The target is a DUF2325 domain-containing protein from an unclassified member of the Sorangiineae; the sequence used may be only one domain of it: MIKKPRVVFVGGVERVERSLKASGEELGVDVDVHAGHMQGNAGTRLAALVRRADLVILVTGVNSHNAVQTAKKEAARNGTPLQIMKFCGAAVARALIAEVARGAAAA

The binder is a nanobody, with residues counted straight along the chain shown, and its starting sequence was: QVQLVESGGGLVQAGGSLRLSCAASGFTENTLSMHWYRQAPGKEREWVAAIYLLIERIHYADSVKGRFTISRDNAKNTVYLQMNSLKPEDTAVYYCNVLAVSEDEPGPTYWGQGTQVTVSS

Computed backbone of the complex, before any changes:
């Protein structure tokens, strides 16, 4: 039995975070969103989110170099799958969540 | 531009084996999952097996578990279906299906032309 998968989006989708979390809730996927900003304790939060994730979606076209490198480093340390995309609109993000849900479900 | 080409089908006696291949070319999108479906004459298309790439999961239909194995060659963007212990009820056209995503849009889904598998008793 596969536990509820957790997907973290880094950058690109912060304006639709509530909608993506709702989509995930309907499909049995936990969704976290990090805006990609690294000021204050935001970098520590990014590392924590990546550490607990089953999949990280890293949107490089809208992230700082520091956020991208932090996400890559943490994903590599944890062996967490990392999908890199230059851009990721809301419809694409929802499609990724749906695909994760399908892959996690029993056949 | 995008093409999926299935191969490896043929005529085989019950109990035999075949290995199907699905070669994908022309992709510029990210592939999310790769699937095998089959359709026997007069029946609806039936899902057989899938590889979900994002979370690295493989699933099979109950009717083929233990007999069929799906695998992928990442370097060649090719998916395989190893079919062992074949039965007459496995007779069908087998189709490869790829779900992809571009940076701007969900989908598209691509289908191959199919390859015939015939299992004689």
């Amino acid at each position: 039995m596969i536990k509820k998968p957790r997907v973290v989006f880094v950058g690109g989708v912060e304006r639709v975070e509530r909608s993506l979390k709702a989509s995930g809730e309907e499909l049995g996927v936990d969704v976290d969103v990090h805006a990609g900003h690294m000021q204050g304790n935001a970098g520590t939060r990014l590392a924590a989110l990546v550490r607990r994730a089953d999949l990280v979606i890293l949107v490089t076209g809208v992230n700082s170099h520091n956020a991208v490198q932090t996400a890559k480093k943490e994903a590599a340390r944890n062996g967490t799958p990392l999908q890199i995309m230059k851009f990721c609109g809301a419809a694409v993000a929802r499609a990724l969540i749906a695909e994760v849900a399908r892959g996690a479900a029993a056949a | 531009q995008v093409q999926l080409v299935e191969s490896g089908g043929g005529l085989v006696q019950a109990g035999g084996s075949l290995r199907l291949s699905c070669a994908a070319s022309g992709f510029t999108e990210n592939t999310l999952s790769m699937h095998w479906y089959r359709q026997a004459p007069g029946k609806e298309r039936e899902w057989v097996a899938a590889i979900y790439l994002l979370i690295e999961r493989i699933h099979y239909a109950d009717s083929v578990k233990g007999r069929f194995t799906i695998s992928r060659d990442n370097a060649k963007n090719t998916v395989y279906l190893q079919m062992n212990s074949l039965k007459p009820e496995d007779t069908a056209v087998y189709y490869c299906n790829v779900l992809a995503v571009s940076e701007d849009e969900p989908g598209p889904t691509y289908w191959g032309q199919g390859t015939q598998v015939t299992v004689s008793s």

Every structure here is a model, and every effect on binding was predicted by scoring those modelled interfaces, not measured.

## Arginine in place of Tyr52

The first candidate replaced Tyr52, in CDR2 of the nanobody, with arginine. In the starting model this tyrosine lay against Glu99, Arg102 and Gly103, all on one helix of the target. The swap traded a partly polar aromatic ring for a long, flexible, positively charged chain.

The modelled interface deteriorated badly, and Tyr52 stayed. The arginine could not be placed with confidence, so its contacts are unknown. Losing the flat ring that covered this stretch of helix is a likely cause.

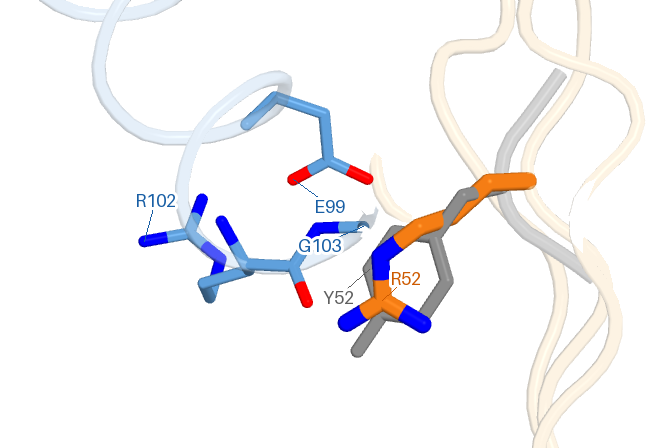
Arginine in place of Tyr52, laid onto the earlier pose, near target residues Glu99, Arg102 and Gly103; the old side chain is gray, the new one orange and the target's residues blue. Throughout, dashed lines are the polar contacts of just the one model drawn; a bond that most other predictions lack is treated as absent in the text.

## Methionine in place of Arg57

Next, still from the starting design, came methionine in place of Arg57, near the end of CDR2. The arginine's one listed contact was with Ile2, close to the target's N-terminus. Methionine is also long and flexible, but it carries no charge.

Computed binding went down steeply, so the arginine was kept. The model gave no reliable position for the methionine. The contacts don't explain the size of the drop, since a nonpolar side chain might have been expected to suit an isoleucine.

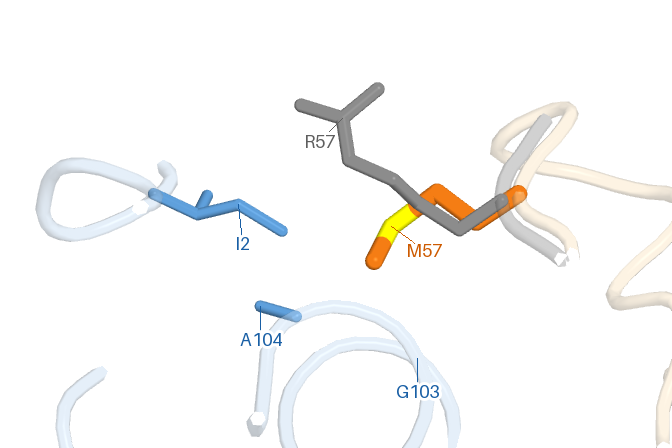
Methionine in place of Arg57, laid onto the earlier pose, near target residues Ile2, Gly103 and Ala104.

## Tryptophan in place of Ser102

This candidate put tryptophan in place of Ser102, in CDR3. The serine made only marginal contact with the target, grazing Met85 on a strand and Val92 on a helix. The swap brought in the largest of the natural side chains, and an aromatic one.

By the score the candidate was level with the parent sequence, which remained the starting design. Tryptophan found no lasting contact with the target. Around it, the binder's Asp104 came to rest against the target's Phe87, while the binder's Glu103 let go of Lys86. One contact gained and one lost would fit a result with no clear change, though that is only an inference.

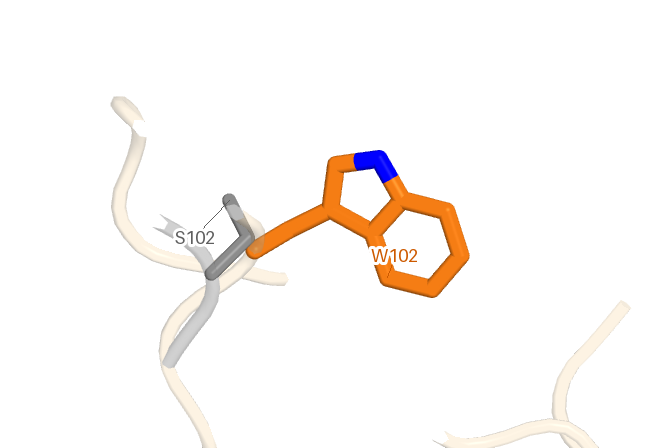
Tryptophan in place of Ser102, with no target residue close enough to be drawn.

## Arginine in place of Pro106

Pro106, further along CDR3, was replaced by arginine. The proline sat against Ala91, Val92 and Ala95, a patch of small nonpolar side chains on a target helix. Arginine is much longer and carries a positive charge.

The result was a far poorer predicted binder, and the proline was retained. No trustworthy placement of the arginine emerged. A plausible reading is that a compact nonpolar residue suits this patch and a large one does not.

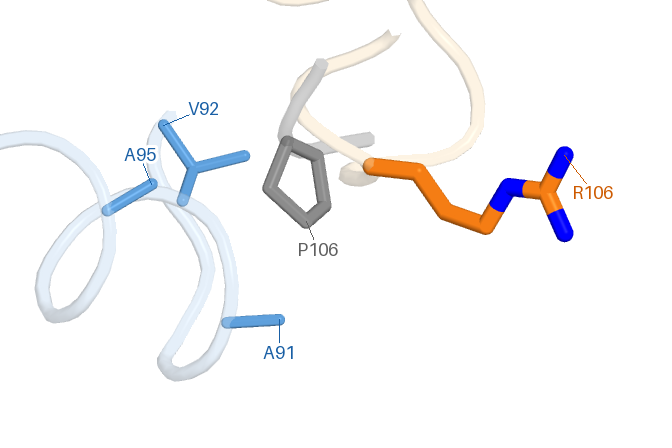
Arginine in place of Pro106, near target residues Ala91, Val92 and Ala95.

## Tyrosine in place of Asp104

Here tyrosine took the place of Asp104 in CDR3. In the parent sequence the aspartate had little to do with the target beyond a glancing approach to Val92. The swap removed a negative charge and supplied an aromatic ring.

The modelled interface improved, and Tyr104 was carried forward into a new parent sequence. The tyrosine lay against Phe87, in a loop of the target. Contact between two aromatic side chains, where the aspartate had offered almost nothing, probably accounts for the gain.

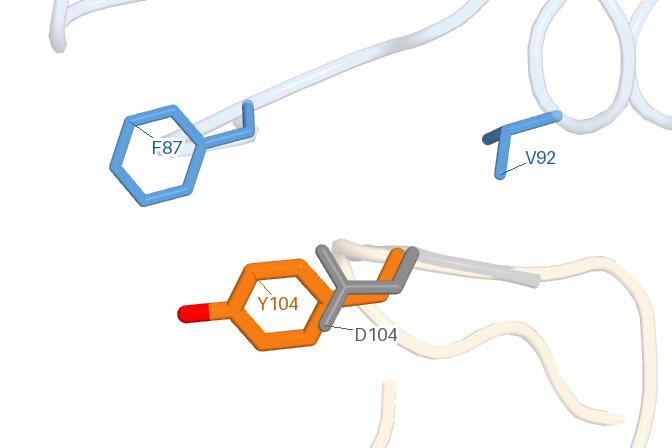
Tyrosine in place of Asp104, near target residues Phe87 and Val92.

## Phenylalanine in place of Pro106

With Tyr104 in place, Pro106 was changed again, this time to phenylalanine. The proline still rested on Ala91, Val92 and Ala95. Unlike arginine, phenylalanine is nonpolar, so this candidate offered more greasy surface without any charge.

It was nonetheless inferior by a wide margin, and the proline stayed. The phenylalanine kept Ala95 but otherwise moved along the helix to Leu96 and Glu99. Elsewhere in CDR3, Val101 picked up Gln83 and Met85, and the backbone of Glu103 formed a hydrogen bond with the backbone of Lys86. Against that, Leu32 lost Leu96, and Leu54 lost Gln83 and Glu99. The bulk of the ring seems to have disturbed neighboring contacts that mattered more than the new ones.

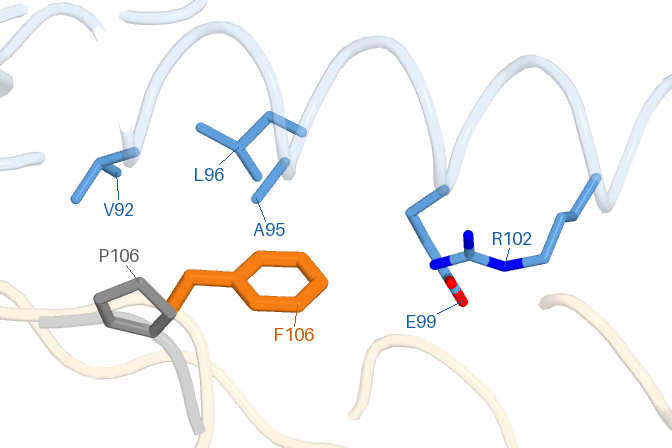
Phenylalanine in place of Pro106, with the old binder laid onto the new pose, near target residues Val92, Ala95, Leu96, Glu99 and Arg102.

## Glutamate in place of Leu32

Attention shifted to CDR1, where glutamate replaced Leu32. The leucine packed against Leu96 and Glu99 on the target helix. Glutamate is of similar size but negatively charged.

Computed binding fell heavily, and Leu32 was kept. The new side chain had no dependable position in the model. Setting a negative charge beside the target's own Glu99, and against a leucine, is unfavorable chemistry and the likely reason.

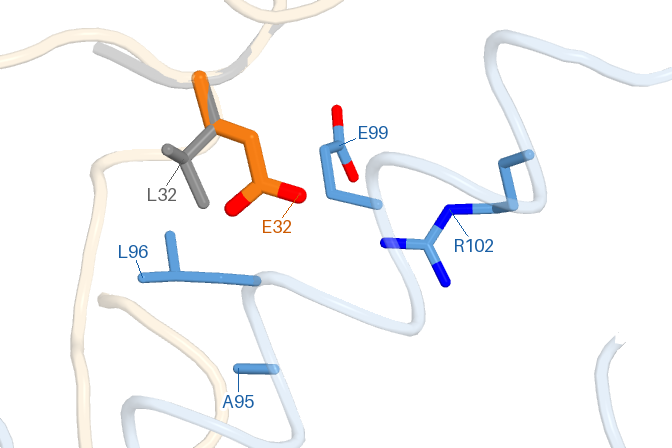
Glutamate in place of Leu32, laid onto the earlier pose, near target residues Ala95, Leu96, Glu99 and Arg102.

## Glutamine in place of Tyr52

Tyr52 was revisited with glutamine. The tyrosine's contacts were unchanged: Glu99, Arg102 and Gly103. Glutamine is polar and uncharged, so this swap kept some capacity for hydrogen bonding but gave up the ring.

Again the candidate was much inferior by the score, and the tyrosine remained. Glutamine's placement was too uncertain to read. As with arginine, the missing ring is the simplest explanation, and here no added charge can be blamed.

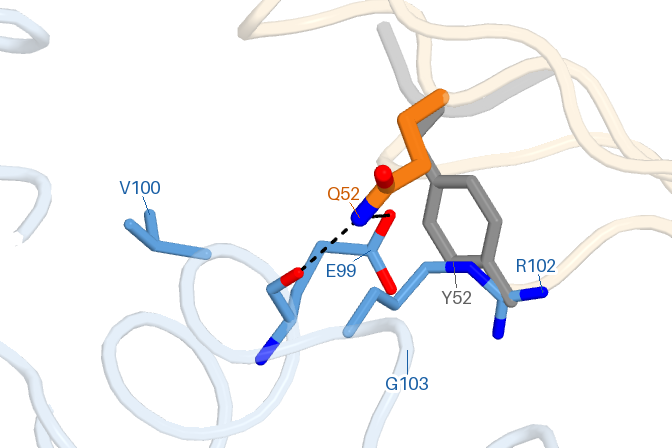
Glutamine in place of Tyr52, near target residues Glu99, Val100, Arg102 and Gly103.

## Leucine in place of Tyr52

A nonpolar option followed: leucine in place of Tyr52, facing the same Glu99, Arg102 and Gly103. It is smaller than tyrosine and has neither ring nor hydroxyl group.

The modelled interface deteriorated just as markedly, leaving Tyr52 in the parent sequence. Once more the model offered no firm pose from which to read contacts. Greasiness alone evidently did not make up for the aromatic side chain, at least in these predictions.

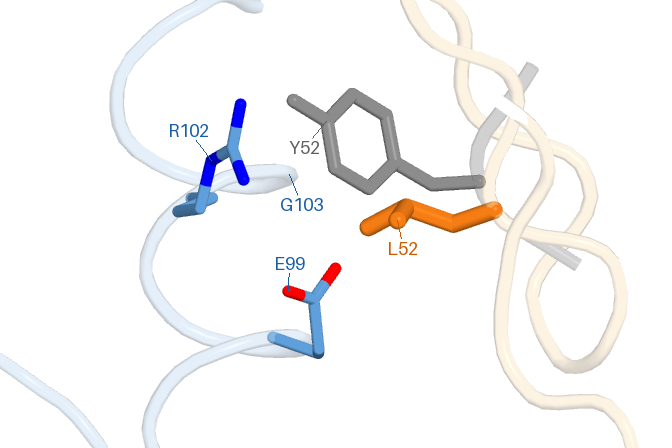
Leucine in place of Tyr52, near target residues Glu99, Arg102 and Gly103.

## Proline in place of Val101

In CDR3, proline was tried in place of Val101, whose side chain packed on the target's Val92. Both residues are nonpolar and modest in size, but proline restricts the backbone in a way valine does not.

This was a far poorer predicted binder, and the valine stayed. Proline's contacts could not be determined with any confidence. Its rigidity may have been incompatible with the loop shape this part of CDR3 needs.

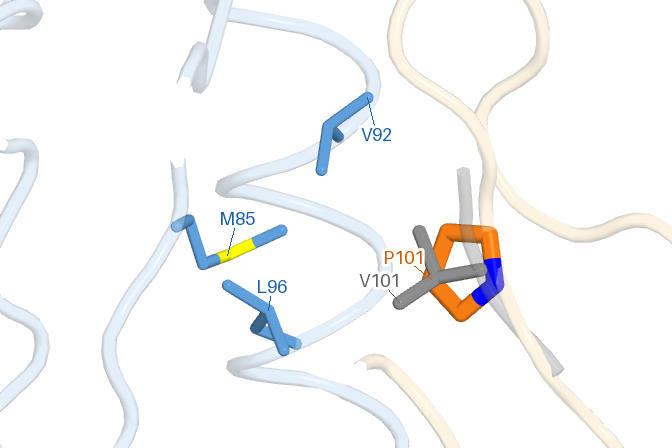
Proline in place of Val101, near target residues Met85, Val92 and Leu96.

## Aspartate in place of Glu103

The next swap was a small one: aspartate in place of Glu103, in CDR3. In the parent sequence the glutamate touched Phe87. Aspartate keeps the negative charge on a side chain one carbon shorter.

Computed binding went up, and Asp103 joined Tyr104 in the parent sequence. The aspartate's side chain hydrogen-bonded to the backbone of Lys86 and also packed against Lys86 and Phe87. In CDR2, His59 exchanged packing on Gly103 for packing on Ala106. The shorter acid probably fits better beside the positively charged lysine, within reach of its backbone.

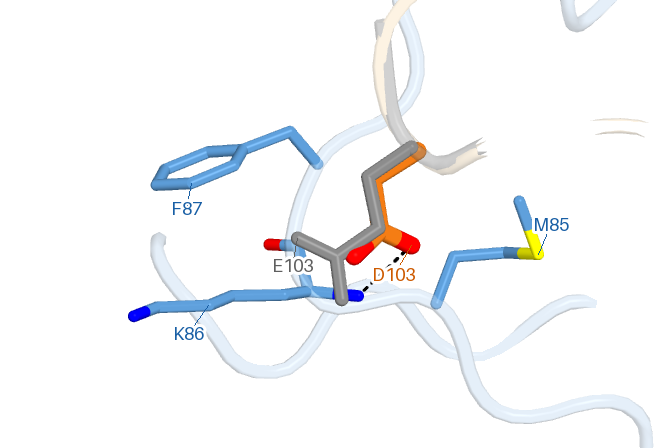
Aspartate in place of Glu103, near target residues Met85, Lys86 and Phe87.

## Aspartate in place of Ser102

Ser102 was then replaced by aspartate, directly beside the newly adopted Asp103. The serine still only skimmed Met85 and Val92. The swap added a negative charge without much bulk.

By the score it was greatly inferior, and the serine was restored. Asp102 itself made the same faint contacts as the serine. The change showed next door, where Asp103 lost both its hydrogen bond to the backbone of Lys86 and its packing on that residue. Repulsion between adjacent negative charges may have displaced Asp103.

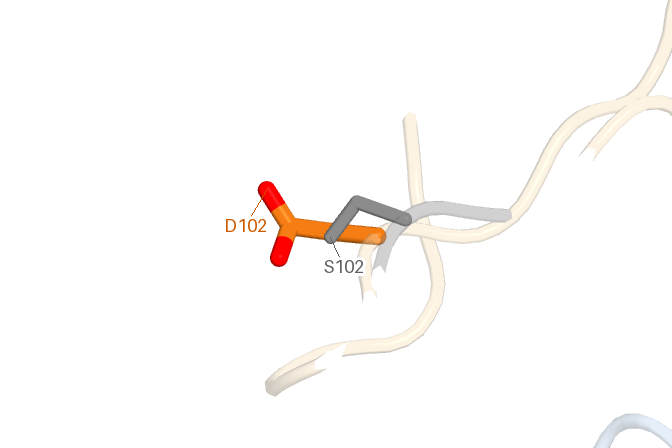
Aspartate in place of Ser102, with no target residue close enough to be drawn.

## Glutamate in place of Leu54

In CDR2, glutamate replaced Leu54. This leucine had broad contacts, reaching Leu55 and Gln83 on target strands and Leu96, Glu99 and Val100 on a helix. The swap put a charged group into mostly nonpolar surroundings.

The modelled interface was severely weakened, so Leu54 was kept. The glutamate could not be located reliably. A negative charge among nonpolar side chains, and near Glu99, is a likely cause.

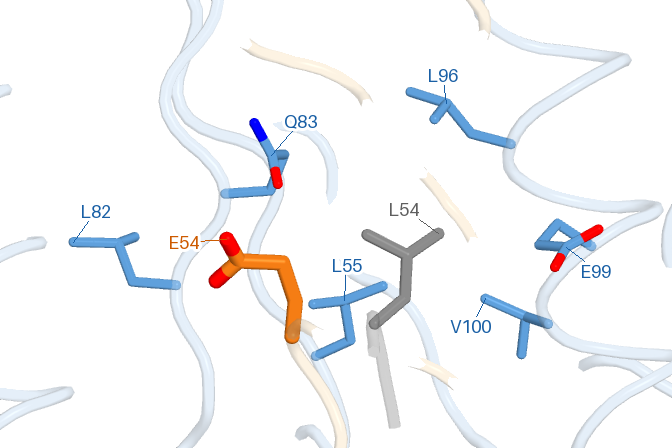
Glutamate in place of Leu54, laid onto the earlier pose, near target residues Leu55, Leu82, Gln83, Leu96, Glu99 and Val100.

## Serine in place of Asp103

Asp103, carried forward earlier, was now tested against serine. The aspartate held its hydrogen bond to the backbone of Lys86 and packed on Lys86 and Phe87. Serine is smaller and uncharged, but can still form a hydrogen bond.

The candidate was a poorer predicted binder, though the loss was less drastic than many before it, and Asp103 remained. Serine kept the hydrogen bond to the backbone of Lys86 and the contact with Phe87, but no longer packed on Lys86. That points to the negative charge beside the lysine as something worth having.

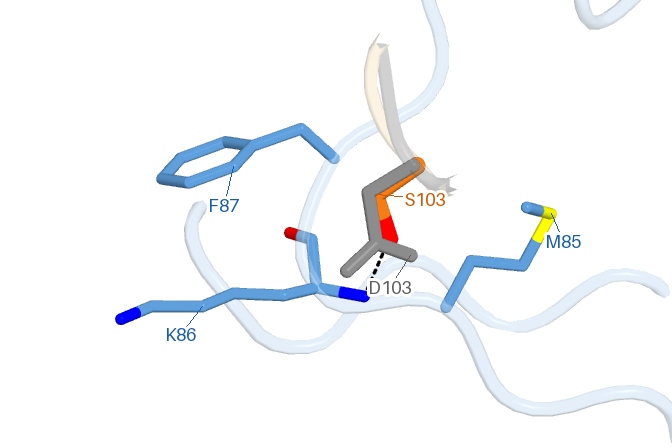
Serine in place of Asp103, near target residues Met85, Lys86 and Phe87.

## Isoleucine in place of Tyr52

Tyr52 was changed one last time, to isoleucine. The tyrosine was still packed against Glu99, Arg102 and Gly103. Isoleucine is nonpolar like leucine, but branched closer to the backbone.

Computed binding dropped sharply, and the tyrosine kept its place. No confident arrangement of the isoleucine was obtained. Charged, polar and aliphatic replacements had now all failed by the score, and the one thing they all lacked was an aromatic ring.

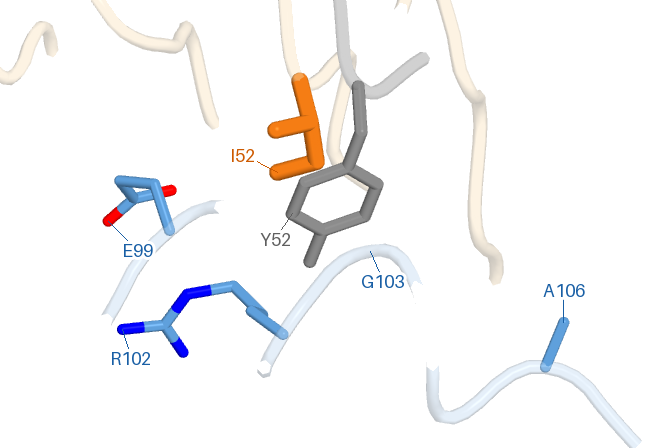
Isoleucine in place of Tyr52, near target residues Glu99, Arg102, Gly103 and Ala106.

## Arginine in place of Glu56

Also in CDR2, arginine replaced Glu56. The glutamate had only a fringe contact with Pro81, in a target loop. The swap reversed the charge and lengthened the side chain.

This candidate was superior by the score, and Arg56 joined Asp103 and Tyr104 in the parent sequence. The arginine packed against Pro81. Its greater length likely let it cover the proline more fully than glutamate had.

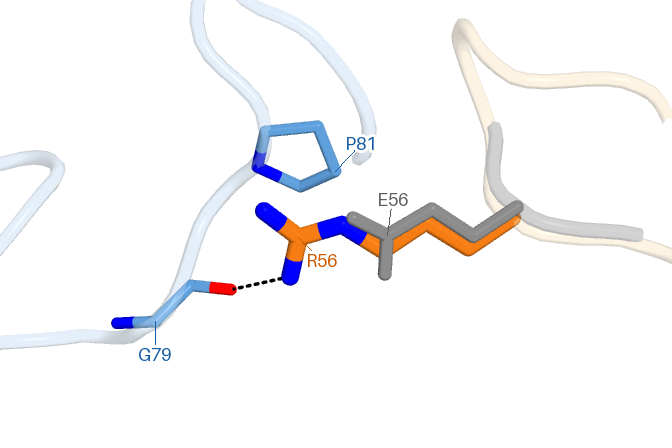
Arginine in place of Glu56, near target residues Gly79 and Pro81.

## Phenylalanine in place of Leu54

Leu54 was tried again, now as phenylalanine. In the current parent sequence the leucine packed on Leu55, Gln83, Glu99 and Val100. The swap stayed nonpolar but introduced a bulkier, flat ring.

The modelled interface deteriorated greatly, and the leucine was retained. Phenylalanine kept Leu55 and Gln83 and added Ile57 and Leu96, but gave up Glu99 and Val100. Nearby, Asn30 no longer packed on Gln83, nor Ile55 on Ala104. The ring was probably too large to fit without disturbing its neighbors.

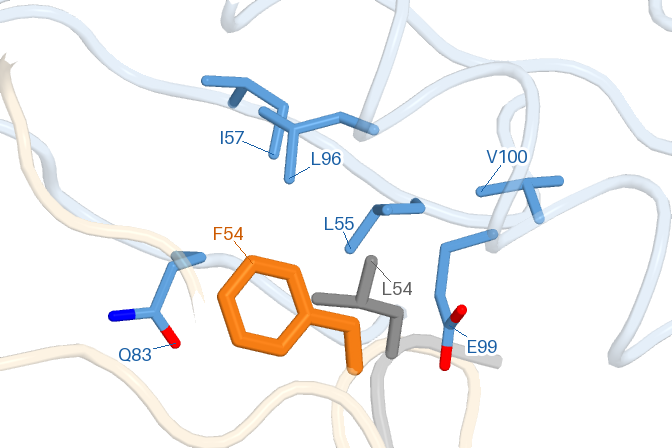
Phenylalanine in place of Leu54, near target residues Leu55, Ile57, Gln83, Leu96, Glu99 and Val100.

## Tyrosine in place of Pro106

The last candidate put tyrosine in place of Pro106, which still packed on Ala91, Val92 and Ala95. Tyrosine brings an aromatic ring like phenylalanine's, with a hydroxyl group able to form hydrogen bonds.

It proved a much poorer predicted binder, and the proline stayed. Tyrosine packed on Ala95 and Glu99 and formed hydrogen bonds to Glu99 and Arg102. Meanwhile Asn30 lost its hydrogen bond to Gln83, Val101 its packing on Val92, and Asp103 its packing on Phe87. New hydrogen bonds did not offset those losses, which again suggests that a large side chain is poorly accommodated here.

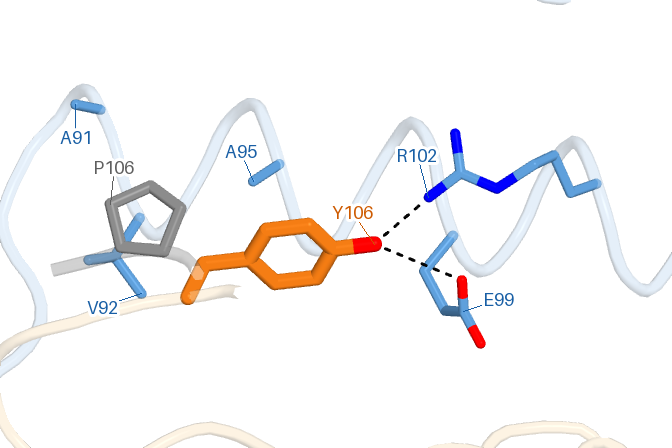
Tyrosine in place of Pro106, near target residues Ala91, Val92, Ala95, Glu99 and Arg102.

## The final design

The best design overall was the starting nanobody with Arg56, Asp103 and Tyr104. It was a far better predicted binder than the start, and its modelled interface carries moderate confidence: QVQLVESGGGLVQAGGSLRLSCAASGFTENTLSMHWYRQAPGKEREWVAAIYLLIRRIHYADSVKGRFTISRDNAKNTVYLQMNSLKPEDTAVYYCNVLAVSDYEPGPTYWGQGTQVTVSS

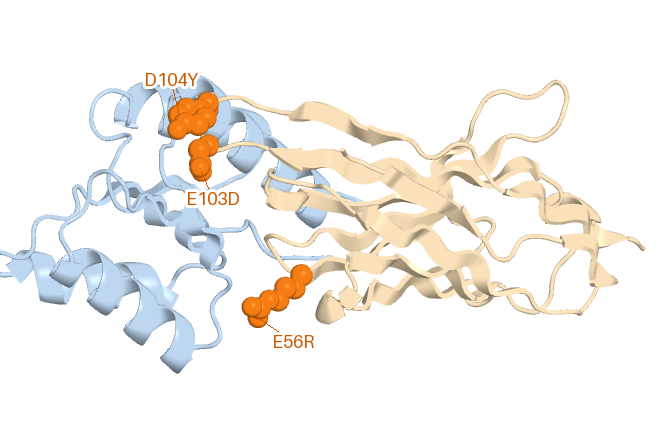
The whole final complex, with the target in pale blue, the binder in pale orange and the side chains that differ from the start shown as orange spheres.

## What this target wants from a binder

The predictions favor a binder that covers the target helix running from Ala91 to Gly103 with well-fitted, mostly uncharged side chains. Position 52 calls for an aromatic residue: tyrosine beat arginine, glutamine, leucine and isoleucine, though no other aromatic was tried. Position 54 favors leucine, with both a charged residue and a larger ring predicted to be harmful. Leucine also suits position 32, where glutamate would face Glu99. Position 106 favors compact proline against Ala91, Val92 and Ala95; arginine, phenylalanine and tyrosine all scored far worse. Valine is preferred to proline at position 101.

Around the loop holding Lys86 and Phe87, the preferences change. Position 103 wants a short acid beside Lys86, with aspartate favored over both glutamate and serine. Position 104 favors an aromatic residue against Phe87, and position 56 a long side chain such as arginine over Pro81. Each of these last two rests on a single swap.

Residue 102 has little contact of its own, yet a negative charge there is best avoided; tryptophan made no clear difference. Arg57 should be kept, although the contacts don't show why. Asn30, Ser33, Ile55 and His59 also touch the target in the final model, but none was varied, so their importance remains untested even by prediction.